# Antibody variants against a RelE/ParE family toxin

The target is a bacterial RelE/ParE family toxin from a type II toxin-antitoxin system.

Target sequence: MDIVIESTSGFEKDLDQLGKDDKAITVKKINDCASLFPTQKKHVYRKLHRFPLLSGLNGYESSLYTLKVSQKLRVILAINEDPIFGQVIFTLFRVVKCDDLAKTYQSIAKSLYQEISHHHDREIAQLS

Starting antibody Fv, with each chain numbered sequentially: VH: EVQLVESGAEVKKPGSSVKVSCKASGDTFKYHLMSWVRQAPGQGLEWMGGIIAVFGLTNYAQKFQGRVTITADESTSTAYMELSSLRSEDTAVYYCARGGSLGVRKRHGGTPMDVWGQGTTVTVSS VL: QSALTQPASVSGSLGQSVTISCTGSSSNIGGGYYVSWYQQHPGKAPNLMIYDSNRGSGVSNRFSGSKSGNTASLTISGLQAEDEADYYCSSYDSSKGEVFGGGTKLTVL

Predicted structure:
Amino acid sequence: MDIVIESTSGFEKDLDQLGKDDKAITVKKINDCASLFPTQKKHVYRKLHRFPLLSGLNGYESSLYTLKVSQKLRVILAINEDPIFGQVIFTLFRVVKCDDLAKTYQSIAKSLYQEISHHHDREIAQLS
Amino acid sequence: EVQLVESGAEVKKPGSSVKVSCKASGDTFKYHLMSWVRQAPGQGLEWMGGIIAVFGLTNYAQKFQGRVTITADESTSTAYMELSSLRSEDTAVYYCARGGSLGVRKRHGGTPMDVWGQGTTVTVSS
Amino acid sequence: QSALTQPASVSGSLGQSVTISCTGSSSNIGGGYYVSWYQQHPGKAPNLMIYDSNRGSGVSNRFSGSKSGNTASLTISGLQAEDEADYYCSSYDSSKGEVFGGGTKLTVL
């Protein structure tokens, strides 16, 4: 099982704005999760948290998680165990302070899921 | 609402290459698996490969490995499929299709192709 | 030589129900991998109808899917003339990647 870690531009920008110690701890926590995933997947998932979504995903589940990095810092990431790629993909979206976590998480979720959870358009399309 | 629009029909000679484009109208193009599926006349559907545009991550069906190249341009929301060393049996309709998104999973794995392009007819004849 | 086997054709009368089967192996459906069903009218692109037991966007509740062991089934109730089309199942295969069945032509009588 190969683990691929990919960063968005938003994560790289956030990371560059951290002080050296906070950057080092952030990178270490992410790498620790990735290194444990092949042999201790359930343990890694138990360290991760999801926020409730504003709308359903039409039978899909969110794999957008938050990871505690320090007392004040959280990483927002997705984990995709997608069989088409034959890989596990860690997508790093943001690293933010706790105070900004809920708002930032919901903004990412809205961006990722807006084209999946359109109930009104589904009802109209059903008539054709 | 997401639409996938493919480039126009192509007539090609054996031994040449074809490059088909697929432009997405949605905001989430870069986070989805974009796949290419072909259908020869009177035949079934055949998956060729796919890409996640934001990272340039690709996977190809073994049958096409070495002949197919799938790329994407995130800034124009366009995916491309290039098939080289064309033969008459490559005559087919080539579809692009949108698959699953980053940050989405199904309990039992996999993600369906929920949006399809209109198809591009490629005819290979001498 | 599809990894997934479908009957070549099925038929049913208006208002009745039909079931289309899709049989794979332990390397795909039998391994617990996702099963999808696509409808294709002549000259048109495929349209997602079912992924496992869920309906695609805008798909009538007359369409339902199930699976058990190596076999998945698409059931269409209350058949309508526009249901006449080709139907393909698909899954992931651990050795081949994404695979499709050979297709089933549904005729509405």

All structures and binding outcomes here are computed predictions, not measurements.

Step 1. Light-chain E98->Y replaces a CDR-L3 glutamate that only grazes target I84. Given this mutation, the model expects improved binding, and the variant becomes the working design. The tyrosine packs against target I84, probably because an aromatic ring suits that hydrophobic side chain better than a carboxylate does.

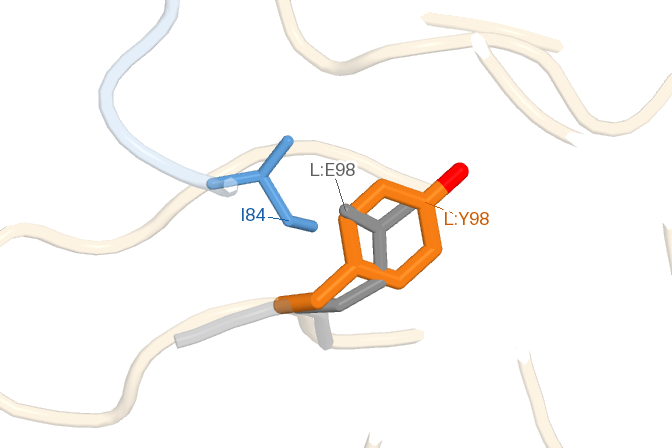
Light-chain E98->Y beside target I84, with the old side chain gray, the new one orange and the target blue. Each close-up shows one of several predicted models, with close polar atoms joined by dashes; the discussion ignores those that don't recur across predictions.

Step 2. Heavy-chain L102->N changes a CDR-H3 leucine that rests against target N80. The short version: much worse predicted binding, so leucine stays. The variant has no reliable pose to inspect. Asparagine is similar in size but polar, which suggests that this site needs nonpolar packing.

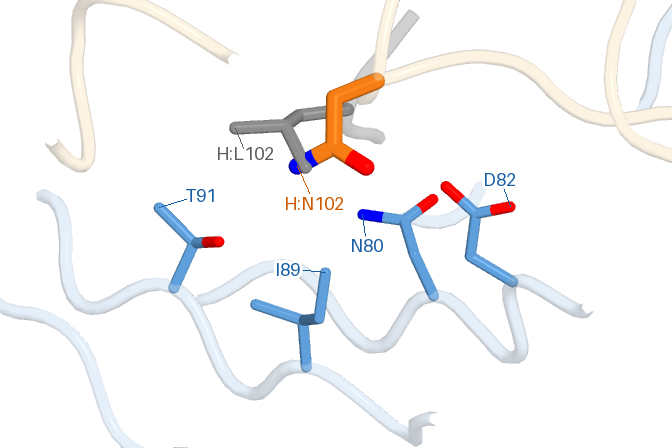
Heavy-chain L102->N with target N80, D82, I89 and T91.

Step 3. Heavy-chain G109->R alters a CDR-H3 glycine that brushes target P83. With arginine, the modelled complex seems far more loosely bound, and glycine is kept. The new contacts are uncertain. A long, charged side chain may not fit, or the loop may need a backbone shape that glycine adopts easily.

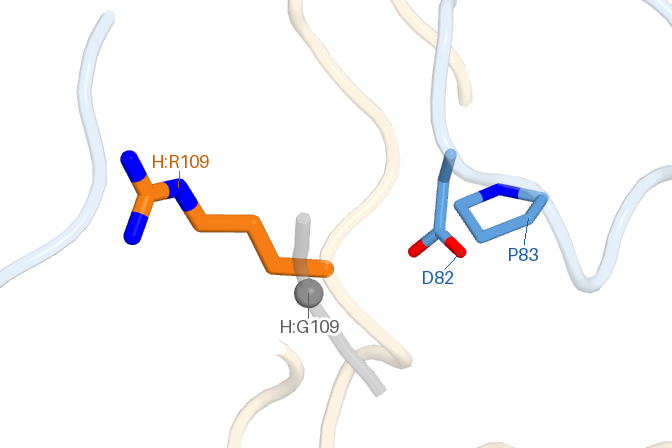
Heavy-chain G109->R, laid onto the earlier design's pose, near target D82 and P83.

Step 4. Heavy-chain F55->N and N59->I come together in CDR-H2. The phenylalanine lies against target E6 and T91, while the original asparagine hydrogen-bonds to the backbone of target I84. Given both mutations, the model expects sharply diminished binding, and neither is kept. No dependable pose emerges. Losing the ring, the hydrogen bond or both could be responsible; this step cannot separate them.

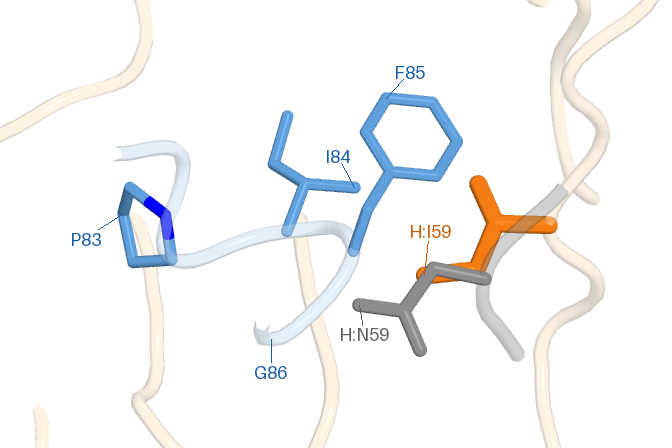
Heavy-chain N59->I with target P83, I84, F85 and G86.

Step 5. Heavy-chain G103->S changes a CDR-H3 glycine whose backbone hydrogen-bonds to target S63, N80 and Y113. In short, binding is expected to be much worse, and glycine remains. The model cannot place this variant with confidence. A backbone held so close to the target plausibly leaves no room for even a small side chain.

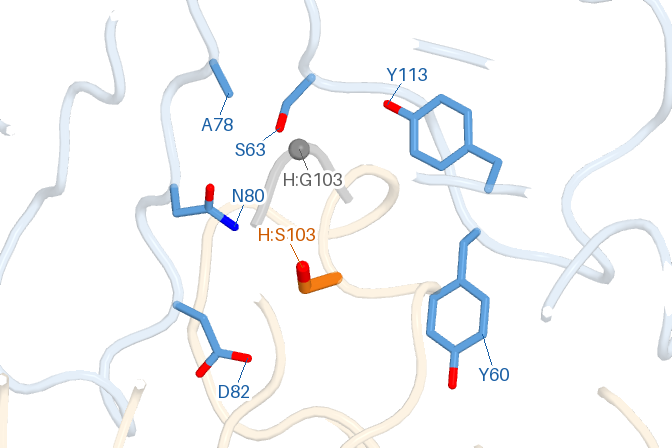
Heavy-chain G103->S, laid onto the earlier design's pose, among target Y60, S63, A78, N80, D82 and Y113.

Step 6. Light-chain Y92->W enlarges a CDR-L3 residue that packs against target P83 and I84. With tryptophan, the predicted complex seems much more loosely bound, so the working design is unchanged. The variant's geometry is uncertain, but the double ring may be too bulky for this spot.

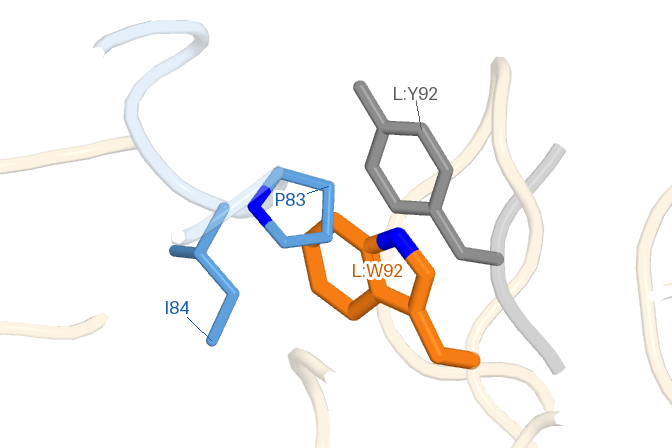
Light-chain Y92->W beside target P83 and I84.

Step 7. Heavy-chain R105->F replaces a CDR-H3 arginine that makes a salt bridge and a backbone hydrogen bond with target E61. It also packs against target E61 and S63 and hydrogen-bonds to Y65, though it sits near the target's positively charged R50. Given phenylalanine, the model expects greatly diminished binding, and arginine stays. There is no trustworthy pose, but losing the side chain's charged and polar interactions probably outweighs any relief from repulsion.

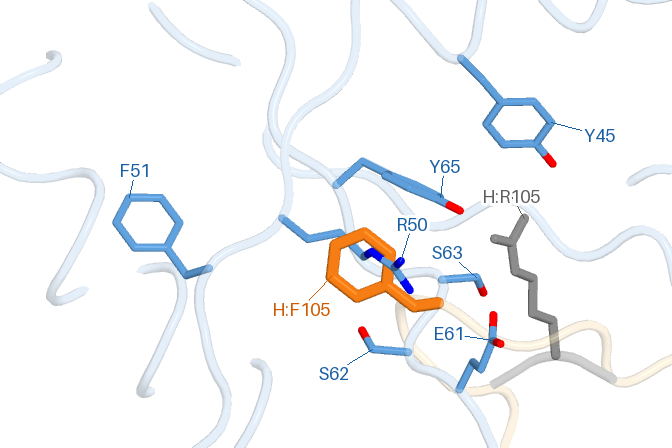
Heavy-chain R105->F, laid onto the earlier design's pose, with target R50, E61, S63, Y65 and their neighbours.

Step 8. Heavy-chain F55->N, now alone, removes the ring that covers target E6 and T91. The short version: far worse predicted binding, so phenylalanine is retained. Although the pose is unresolved, a small amide presumably cannot replace that broad packing surface. This mutation could account for step 4 by itself, leaving the effect of heavy-chain N59->I unknown.

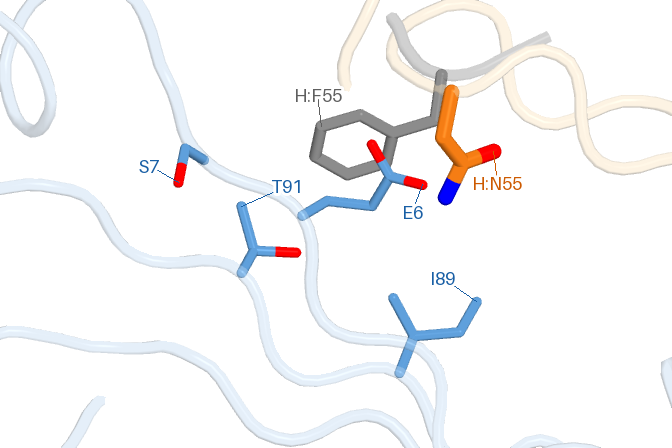
Heavy-chain F55->N with target E6, S7, I89 and T91.

Step 9. Heavy-chain K106->H changes a CDR-H3 lysine that hydrogen-bonds to the backbone of target G59 and leans on target Y60. With histidine, the modelled complex seems more tightly bound, and the mutation is carried forward. Histidine keeps the packing but gives up the hydrogen bond, while neighbouring heavy-chain R107 gains a salt bridge to target E61. That bridge, or a better fit between the two rings, may explain the gain.

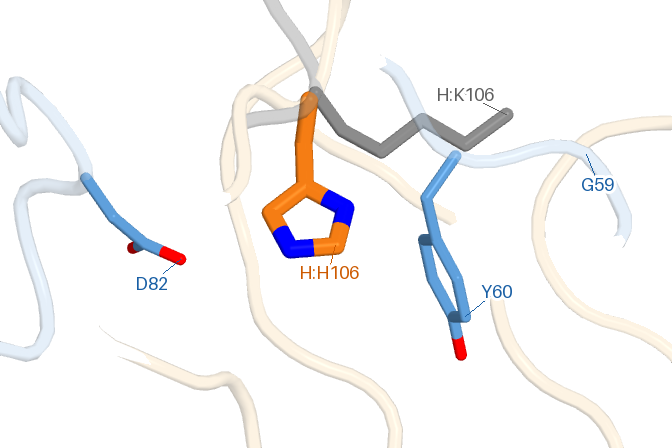
Heavy-chain K106->H with target G59, Y60 and D82.

Step 10. Light-chain K96->I replaces a CDR-L3 lysine that has no lasting contact with the target. Given isoleucine, the model expects improved binding, and it joins the working design. The new residue makes no stable contact either. Elsewhere, heavy-chain N59 gains packing against target F85 and G86, and heavy-chain T111 gains a backbone hydrogen bond to target D82. Heavy-chain R107 loses its bridge to target E61, and light-chain Y92 loses its packing against target I84. The effect may be indirect, but these mixed changes do not clearly explain it.

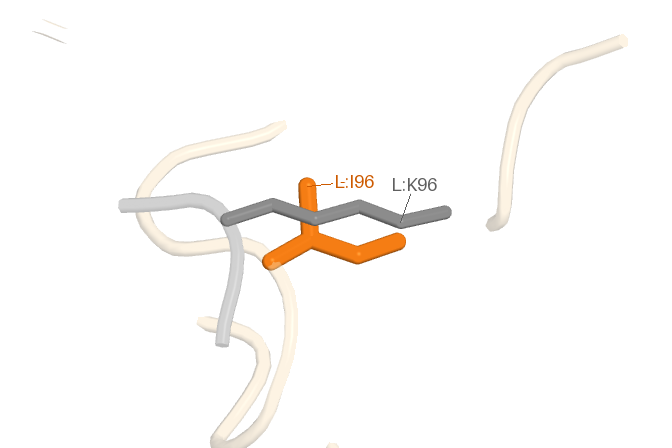
Light-chain K96->I, with the old binder laid onto the new pose and no target residue close enough to draw.

Step 11. Heavy-chain S101->L and light-chain Y92->L are made together. The CDR-H3 serine has a backbone hydrogen bond to target N80, and the CDR-L3 tyrosine rests on target P83. In short, predicted binding improves, and both mutations are kept. Heavy-chain L101 preserves the backbone bond and adds packing against target L112, Y113 and I116. Light-chain L92 reaches both target P83 and I84, and heavy-chain T28 gains a hydrogen bond to target E115. Fuller coverage of hydrophobic surface is a plausible reason, though neither mutation can be credited alone.

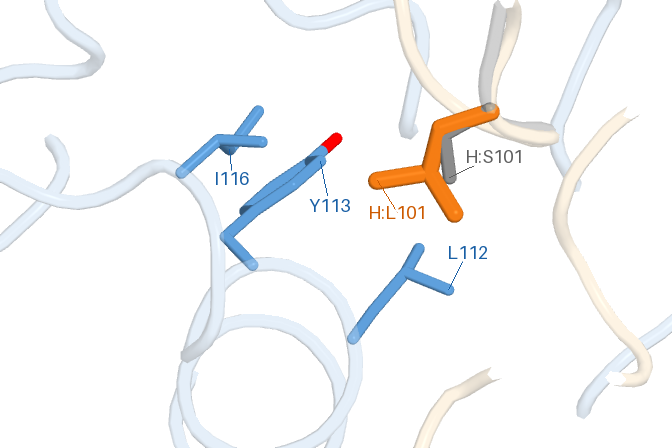
Heavy-chain S101->L with target L112, Y113 and I116.

Step 12. Heavy-chain T111->V changes a CDR-H3 threonine that hydrogen-bonds to target D82 through both backbone and side chain. With valine, the predicted complex seems about as tightly bound, so the working design keeps threonine. Valine packs against target D82 and I84, and this packing may roughly repay the lost hydrogen bonds.

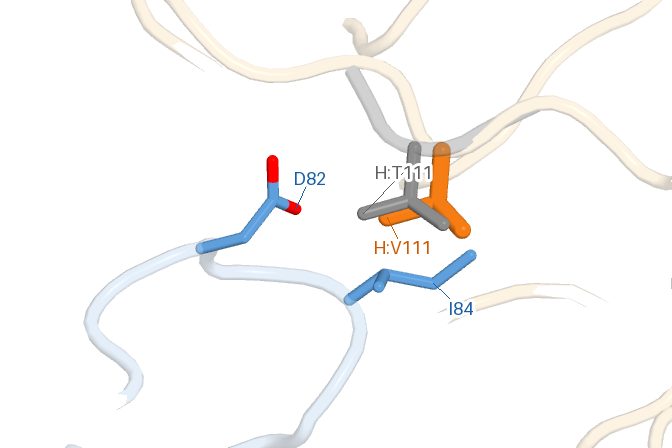
Heavy-chain T111->V beside target D82 and I84.

Step 13. Heavy-chain L33->I reshapes a CDR-H1 side chain that sits against target I84 and F85. Given isoleucine, the model expects much weaker binding, and leucine stays. Isoleucine makes no consistent target contact, and heavy-chain F55, L57 and N59 lose packing against target S7, I89 and G86, respectively. The two residues are isomers, so shape is the likely cause: branching nearer the backbone may spoil the fit and disturb CDR-H2.

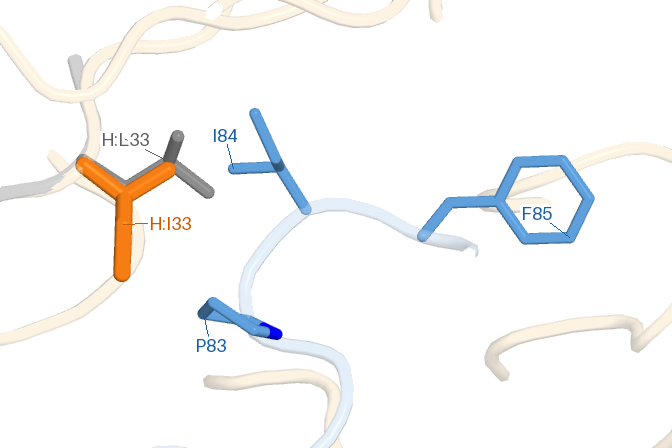
Heavy-chain L33->I with target P83, I84 and F85.

Step 14. Heavy-chain R105->L replaces the CDR-H3 arginine, which now forms a salt bridge with target E81 and still pairs with the backbone of target E61. The short version: much worse computed binding, so arginine is kept. Leucine retains the backbone bond and packs against target E61 and S63, while heavy-chain L102 gains contact with target F85. However, the salt bridge disappears, as do backbone hydrogen bonds from heavy-chain L101 to target N80 and heavy-chain G110 to target D82. As with phenylalanine, a hydrophobic side chain seems a poor substitute for the charge.

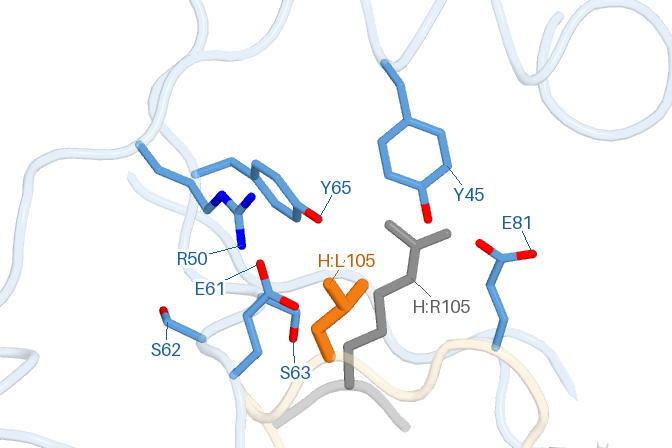
Heavy-chain R105->L with target R50, E61, S63, Y65, E81 and their neighbours.

The best design overall is the one from step 11, which is predicted to bind far better than the start. It carries heavy-chain S101->L and K106->H with light-chain Y92->L, K96->I and E98->Y.

Final sequence: VH: EVQLVESGAEVKKPGSSVKVSCKASGDTFKYHLMSWVRQAPGQGLEWMGGIIAVFGLTNYAQKFQGRVTITADESTSTAYMELSSLRSEDTAVYYCARGGLLGVRHRHGGTPMDVWGQGTTVTVSS VL: QSALTQPASVSGSLGQSVTISCTGSSSNIGGGYYVSWYQQHPGKAPNLMIYDSNRGSGVSNRFSGSKSGNTASLTISGLQAEDEADYYCSSLDSSIGYVFGGGTKLTVL

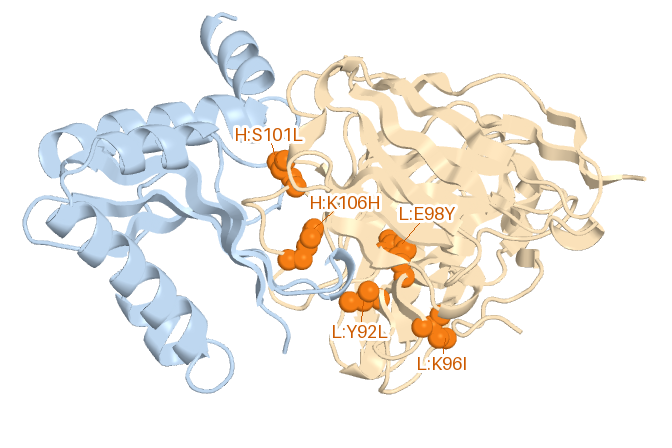
The whole final complex, with the target pale blue, the binder pale orange and side chains that differ from the start as orange spheres.

For this target, the predictions favor well-fitted hydrophobic packing around a hydrogen-bonded CDR-H3. Target P83, I84 and F85 suit leucines at heavy-chain 33 and light-chain 92, with tyrosine at light-chain 98. Heavy-chain L101, tested only alongside light-chain L92, covers target L112, Y113 and I116. On the heavy chain, the model also prefers an aromatic ring at 55, leucine at 102, glycine at 103, arginine at 105 near the target's glutamates, and histidine at 106 against target Y60. Heavy-chain 111 accepts threonine or valine, and isoleucine is favored at light-chain 96 without steady contact.

The predictions argue against small polar replacements at heavy-chain 55 and 102, added bulk at heavy-chain G103 and G109, and hydrophobic replacements for heavy-chain R105. Even conservative swaps, such as isoleucine at heavy-chain 33 or tryptophan at light-chain 92, are expected to cost a great deal, so shape appears to matter as much as hydrophobicity.